Q: The target is a DUF3145 family protein.

Target sequence: MKLDWVAQPAAPGHHRAELNWQGRAGTAGEVASALNAWQRLRFEVTEEGSPGCDGVRYSYTPSLGVFTAITSAAGEVLVPEGRLRAAMERVAVEGGDLAAELDRLTGRAWDEELEPFRYAGDGAPVRWLHAVG

Starting minibinder: SRRNLRYVIYPDVTELSDEEIEEAKGLTDWFVAQVLEISDRAAREGWSEERLAAALGEKNREFERRIREFIRRAAAARARWRALGLSPNER

Modelled complex:
Amino acid sequence: MKLDWVAQPAAPGHHRAELNWQGRAGTAGEVASALNAWQRLRFEVTEEGSPGCDGVRYSYTPSLGVFTAITSAAGEVLVPEGRLRAAMERVAVEGGDLAAELDRLTGRAWDEELEPFRYAGDGAPVRWLHAVG
Amino acid sequence: SRRNLRYVIYPDVTELSDEEIEEAKGLTDWFVAQVLEISDRAAREGWSEERLAAALGEKNREFERRIREFIRRAAAARARWRALGLSPNER
Repeated sequence: MKLDWVAQPAAPGHHRAELNWQGRAGTAGEVASALNAWQRLRFEVTEEGSPGCDGVRYSYTPSLGVFTAITSAAGEVLVPEGRLRAAMERVAVEGGDLAAELDRLTGRAWDEELEPFRYAGDGAPVRWLHAVG
Repeated sequence: SRRNLRYVIYPDVTELSDEEIEEAKGLTDWFVAQVLEISDRAAREGWSEERLAAALGEKNREFERRIREFIRRAAAARARWRALGLSPNER
């Protein structure tokens, strides 16, 4: 198999490859784990959700590490109630900034670091939910 | 059940020659293909989680070995060319 490689002009010194595939549930996590062996590789791997079956997203940057989230059928990051409660308790006990905890839970820092890389080689935005039949 | 999967990969190719870039792409292509093929075969043939983990673990170790060797060779080549005052693509 050969991925469709393009130069990434919005992120000099980087290339980009994109693949859409149909596989079994859990395959995204397996690919994400394997790709992490290359520490200088940034990646975004998703399994689309559907009604009654949440999706999953893995995002990686060398500076932040791996972000993992459950996603809705529309691709929106879902934060389980227990994780929200735990974050509120940590701030109450250890101090800190609740807004920063919410940013971490929703992956905002990863989104900000990855945004320049999400553009196509000609600078056009990459579509995240492009179906390939 | 089958799911729609999307992979977007952004390797840092800074300071690599054109030939090294093509080697890195080839290694990445090979690795992604291996993981997808193993995962698809495991689903079709009903592999245990232990068998699947073992097969993927073997591929992970092989990829890690190959990528580390690639990085080492690229670094050595760059050091040699830097000592000669050349860039990765100069002759």

A: All structures and binding changes here are computed predictions, not measurements.

Q: With the starting design as the template, what does Ile71→Glu do?

A: Predicted affinity increases greatly. Ile71, in the binder's second helix, has no steady contact with the target, whereas glutamate hydrogen-bonds to target Trp38 and forms a salt bridge with Arg40. Binder Asp12, Leu16 and Leu27 also gain contacts with that pair, though Pro11 leaves Trp38. Fuller engagement of this target loop probably explains the gain, and the mutant becomes the template.

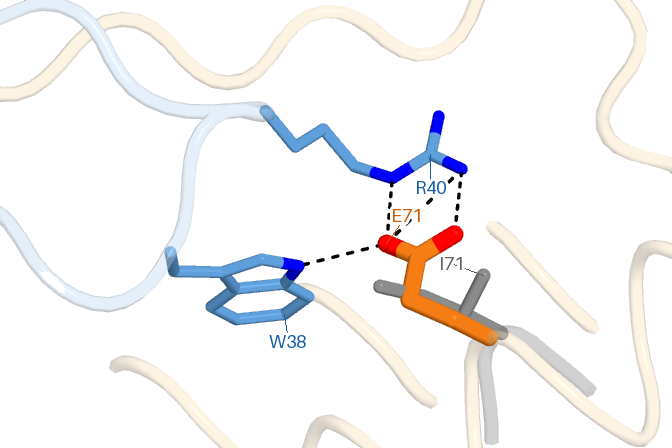
Ile71→Glu beside target Trp38 and Arg40, with the old side chain gray, the new one orange and target residues blue. Each close-up shows one of several predicted models, with close polar atoms joined by dashes; the description keeps to bonds found in a majority of the models.

Q: What about Val13→Asp?

A: It is predicted to destabilize the complex, so valine stays. Both residues bond to the backbone of target Gly13 from the loop after the binder's strand, but aspartate replaces packing against target His15 with a hydrogen bond. Binder Pro11 also loses its packing and backbone bond to His15, suggesting that the new polar contact disturbs the end of the strand.

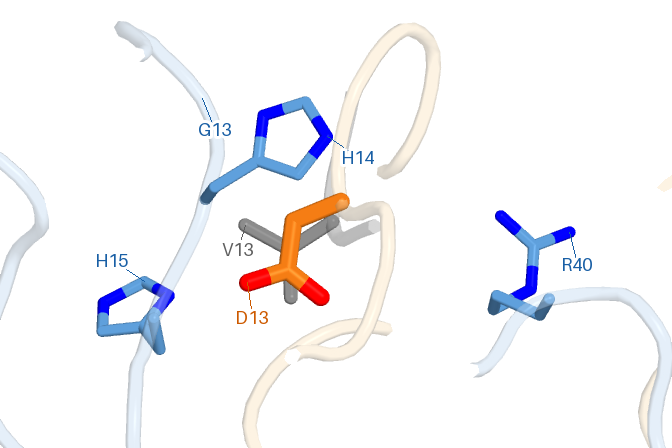
Val13→Asp with target Gly13, His14, His15 and Arg40.

Q: How does Asp12→Leu/Ile21→His fare?

A: Predicted affinity decreases, and neither change is kept. Leucine preserves the loop's contacts with target His14 and Arg40, and histidine, in the first helix, packs and hydrogen-bonds with target His15, which isoleucine only grazes. However, binder Pro11 and Val13 lose packing, and Thr14 loses its backbone pairing with target Gly13. These losses may outweigh the gains, but neither change can be blamed alone.

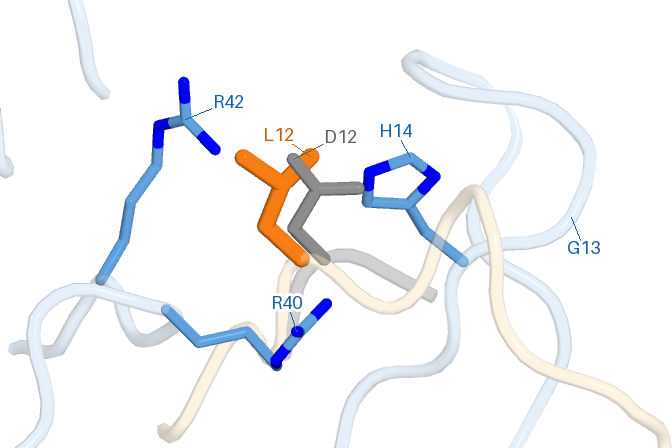
Asp12→Leu with target Gly13, His14, Arg40 and Arg42.

Q: And Arg6→Lys, in the binder's strand?

A: Predicted affinity is about the same. Lysine keeps the backbone bond to target Thr46 and the packing against Trp128, and avoids arginine's close approach to the like-charged target Arg16. That repulsion seems to cost little, and the template keeps arginine.

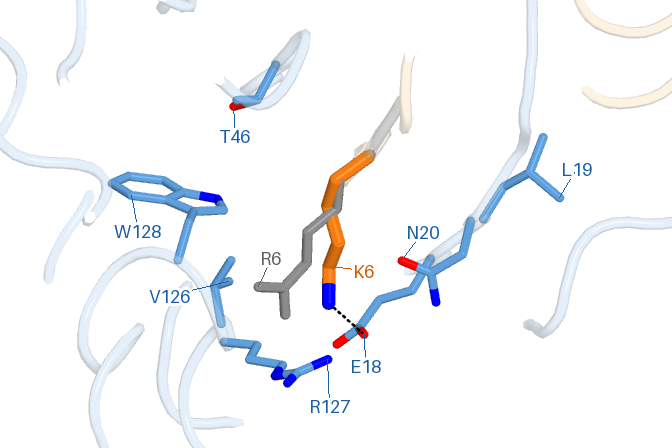
Arg6→Lys with target Glu18, Asn20, Thr46 and Trp128.

Q: What happens with Val32→Leu/Glu71→Met?

A: The pair is predicted to leave the complex about as stable, so the template stands. In the first helix, the longer leucine reaches target Leu19 as well as Leu3. Methionine gives up the hydrogen bond to target Trp38 and the salt bridge with Arg40, resting against the tryptophan instead. Nonpolar packing may make up for the polar bonds, though the two effects cannot be separated.

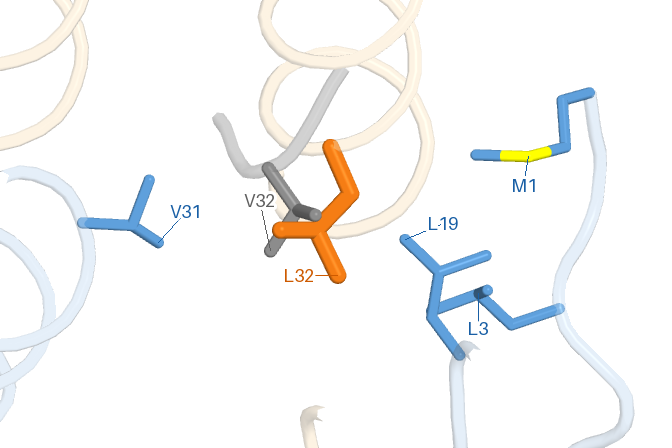
Val32→Leu with target Met1, Leu3, Leu19 and Val31.

Q: What does Tyr7→Leu/Lys25→His do?

A: This mutant is predicted to stabilize the complex and becomes the template. Strand position 7 keeps its backbone bond to target Leu19 and its contact with Val45, while its other packing shifts from Leu19 and Val31 to Trp21 and Leu35. In the first helix, histidine lies against target Trp5 as lysine does, and adds packing and a hydrogen bond with His15. Leucine may fit the hydrophobic patch better, and histidine may suit the two neighboring rings; either or both could be responsible.

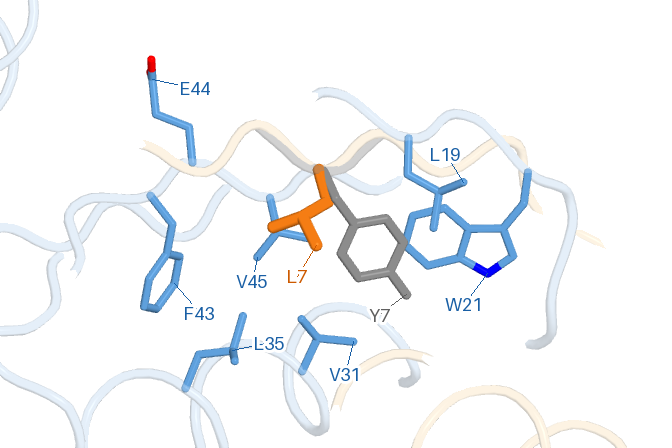
Tyr7→Leu with target Leu19, Trp21, Val31, Leu35 and Val45.

Q: Glu71→Ile restores the starting residue. What follows?

A: Predicted affinity hardly moves, and Glu71 stays. The polar bonds to target Trp38 and Arg40 disappear, but this time isoleucine packs against Trp38, and binder Asp12 takes over the salt bridge with Arg40. Engaging those target residues therefore seems to matter more than having glutamate itself.

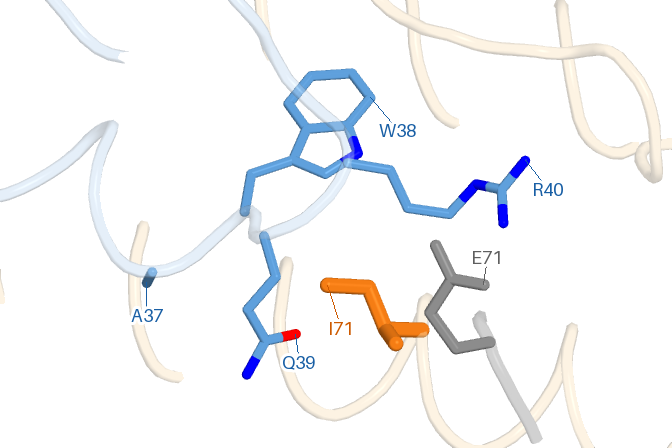
Glu71→Ile with target Ala37, Trp38, Gln39 and Arg40.

Q: What about Ser1→Arg?

A: There is no appreciable change in predicted affinity. Serine, at the binder's tip, only brushes target Gly23, Arg24 and Ala25. Arginine adds an equally faint contact with target Ser50 and is not adopted.

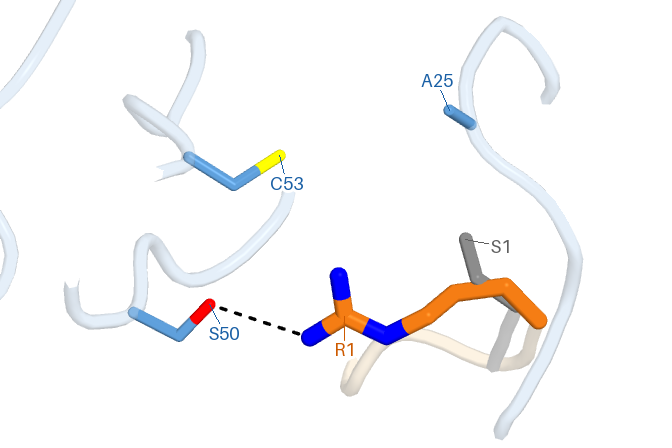
Ser1→Arg with target Ala25, Ser50 and Cys53.

Q: And Pro11→Leu, at the end of the strand?

A: It is predicted neither to stabilize nor to destabilize the complex. Leucine retains the contact with target Trp5 and the backbone bond to His15, and trades packing against His15 for Trp38, Arg40 and Leu41. Other binder residues lose contacts with target Leu35 and Trp38, which may cancel the benefit. Proline remains.

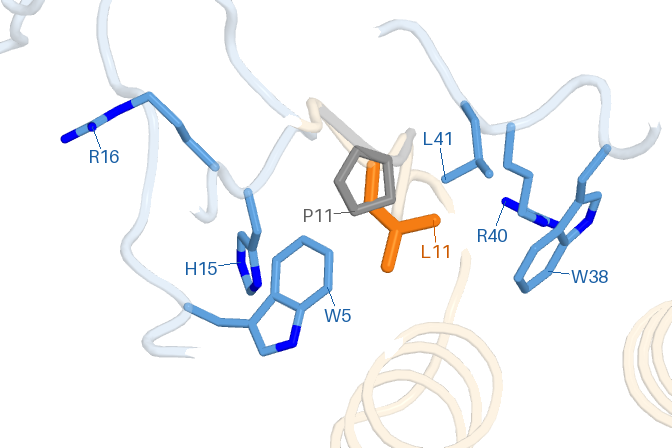
Pro11→Leu with target Trp5, His15, Trp38, Arg40 and Leu41.

Q: How does Val8→Ile compare?

A: Predicted affinity holds level, so the template keeps valine. Both branched residues suit a strand, lie against target Arg16 and Glu18, and pair with the backbone of Glu44. The extra carbon finds no new partner.

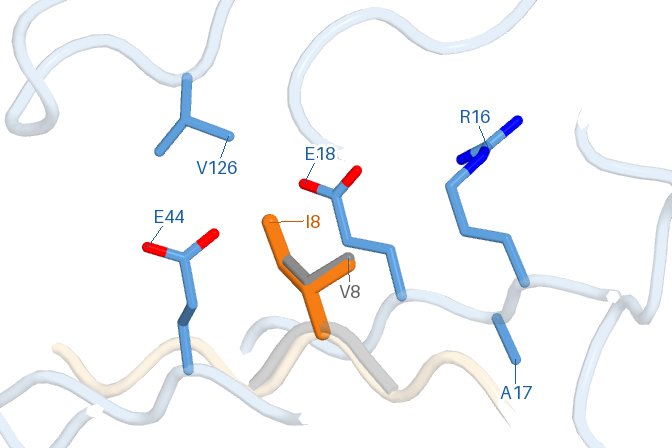
Val8→Ile with target Arg16, Glu18 and Glu44.

Q: What does Ala33→Val do in the first helix?

A: It leaves predicted affinity much as it is. Valine packs against target Met1, which alanine scarcely reaches, but a contact with the very end of a chain may be worth little. Alanine stays.

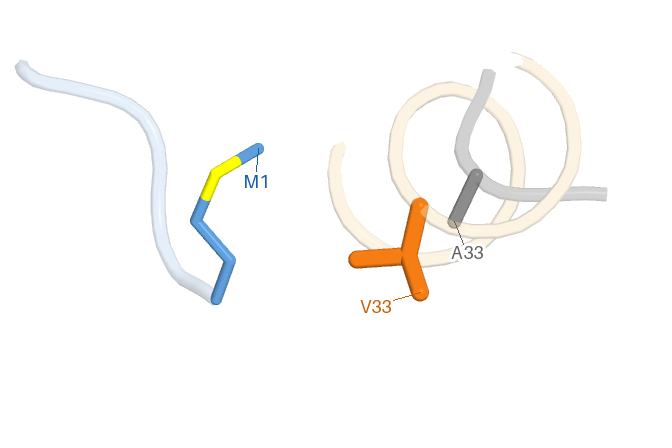
Ala33→Val with target Met1.

Q: What happens with Pro11→Asp?

A: The complex is predicted to be about equally stable, and proline is retained. Aspartate loses packing against target His15 but keeps the backbone bond to it and the contact with Trp5. Proline, leucine and aspartate all share those two features, which may be what this position mainly supplies.

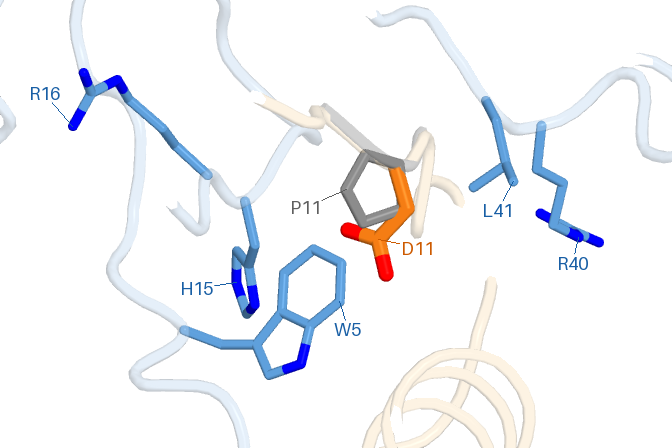
Pro11→Asp with target Trp5, His15, Arg40 and Leu41.

Q: And Asn4→Asp/Arg6→Lys, both in the strand?

A: Together they make little difference to predicted affinity. Aspartate keeps the hydrogen bond to target Gln22 and the backbone bond to Glu48, but loses packing against Glu48 and puts a like charge near it. Lysine forms a salt bridge with target Glu18, as arginine does in this template, and adds contact with Trp128. The intact backbone pairing may explain the tolerance. Neither change is carried forward.

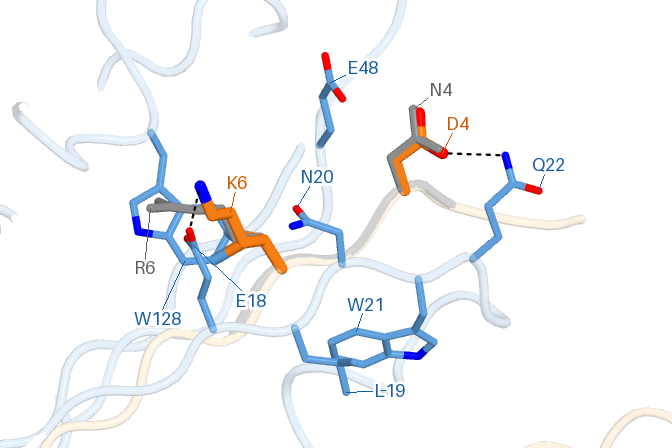
Asn4→Asp/Arg6→Lys with target Glu18, Asn20, Gln22, Glu48 and Trp128.

Q: How does Ser1→Asn fare?

A: Predicted affinity is essentially unchanged. Asparagine skims target Gly23, Arg24 and Ala25 just as serine does, and the template stands.

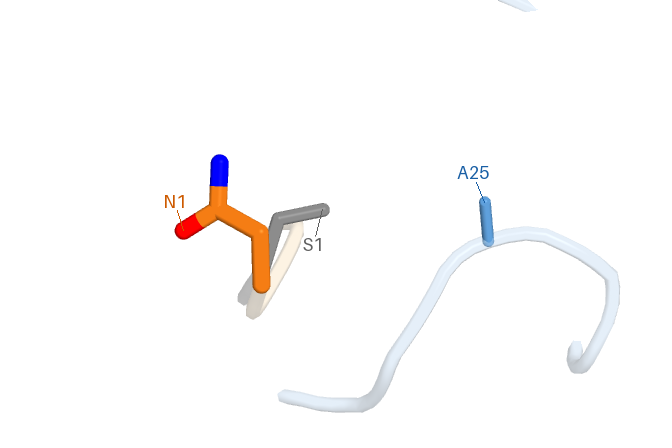
Ser1→Asn with target Ala25.

Q: What about Ile67→Trp, in the second helix?

A: The predicted effect on the complex is neutral, so isoleucine stays. The much larger ring meets the same target residues, Ala37 and Trp38. Nearby, binder Asp12 gains a salt bridge with target Arg40 while Leu16 loses its packing there, so contacts appear to be rearranged without a net gain.

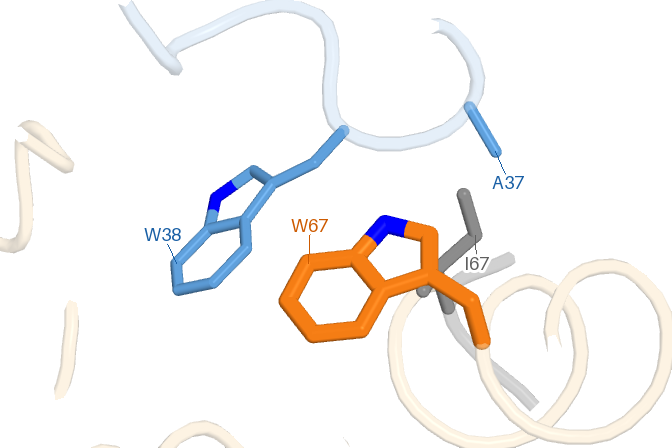
Ile67→Trp with target Ala37 and Trp38.

Q: And Ser1→Asp?

A: Predicted affinity stays about level, and serine remains. Aspartate has only glancing contact with target Gly23 and Arg24, and loses serine's faint touch on Ala25. Positive, neutral and negative residues fare alike here, probably because none engages the target firmly.

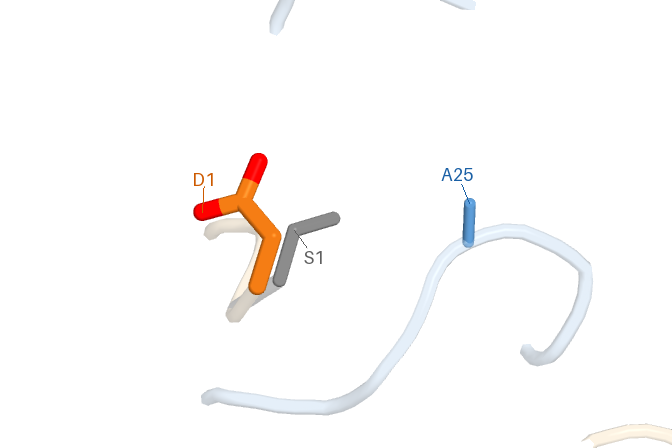
Ser1→Asp with target Ala25.

Q: What does Phe31→Ile do?

A: Predicted affinity increases, making this mutant the template. From the binder's first helix, phenylalanine packs against Ala34 and Leu35 on a target helix. Isoleucine keeps both and adds target Trp38, although binder Phe63 loses contact with Leu35. The compact, branched side chain probably fits better where that helix meets the following loop.

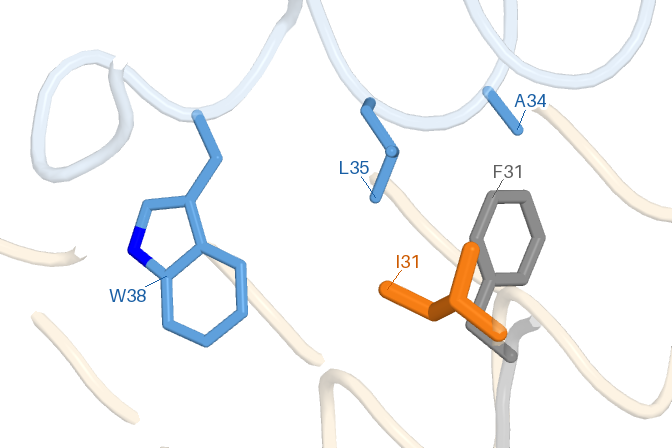
Phe31→Ile with target Ala34, Leu35 and Trp38.

Q: How does Asp29→Leu compare?

A: The complex is predicted to be about as stable as before. Aspartate, in the first helix, lies against target Lys2 and hydrogen-bonds to Trp5 and the backbone of Leu3. Leucine replaces these with packing against target Met1 and Leu3. It looks like an even exchange of polar for nonpolar contacts, and aspartate stays.

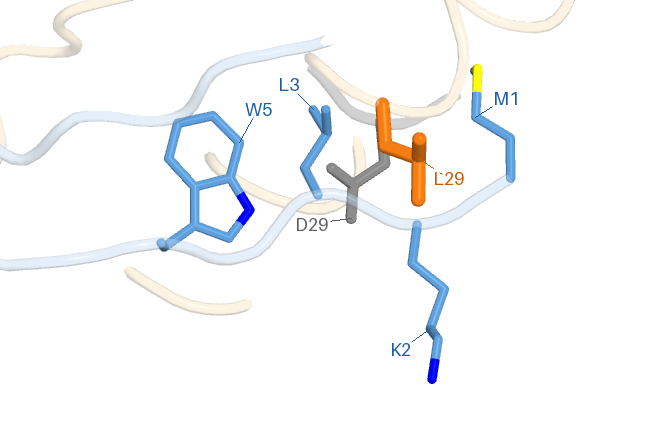
Asp29→Leu with target Met1, Lys2, Leu3 and Trp5.

Q: Which design ranks highest overall?

A: The one carrying Tyr7→Leu/Lys25→His/Phe31→Ile/Ile71→Glu. Its predicted affinity is far above that of the starting design, and its interface is modelled with confidence.

Its sequence: SRRNLRLVIYPDVTELSDEEIEEAHGLTDWIVAQVLEISDRAAREGWSEERLAAALGEKNREFERRIREFERRAAAARARWRALGLSPNER

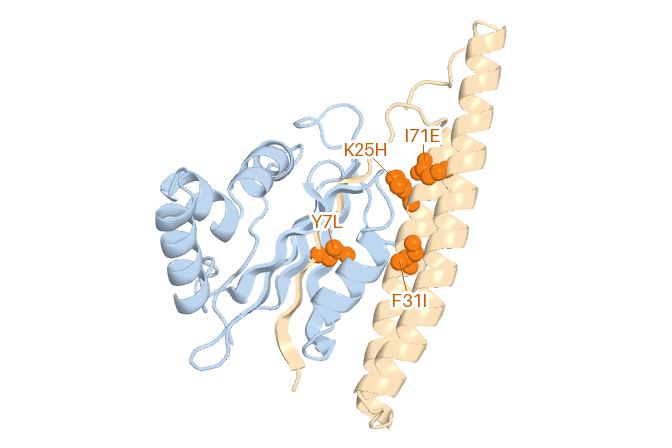
The whole final complex, with the target pale blue, the binder pale orange and side chains that differ from the start as orange spheres.

Q: What does this target want from a binder?

A: The predictions favor a binder strand, from Arg3 to Pro11, whose backbone pairs with target strands on both sides. Along it, nonpolar Leu5, Leu7 and Ile9 cover target residues such as Trp21, Val31, Leu35 and Trp5, while binder Arg3 and Arg6 offer positive charges to target Glu47 and Glu18.

From the helices, they favor good coverage of target Trp38 and Arg40. A compact, branched residue at binder position 31 reaches Trp38, and Glu71 bonds to both, although isoleucine does about as well when it packs against the tryptophan and binder Asp12 supplies the salt bridge. Binder His25, against target Trp5 and His15, is favored in combination with Leu7.

The main thing to avoid appears to be disturbing binder residues 11 to 14, where the strand runs into a loop along target Gly13 to His15. Both mutants with lower predicted affinity lose backbone pairing and packing there, and nonpolar valine is favored over aspartate at binder position 13. Extra bulk at binder positions 8, 11, 33 or 67, or a charge at position 1, is tolerated but brings no predicted gain.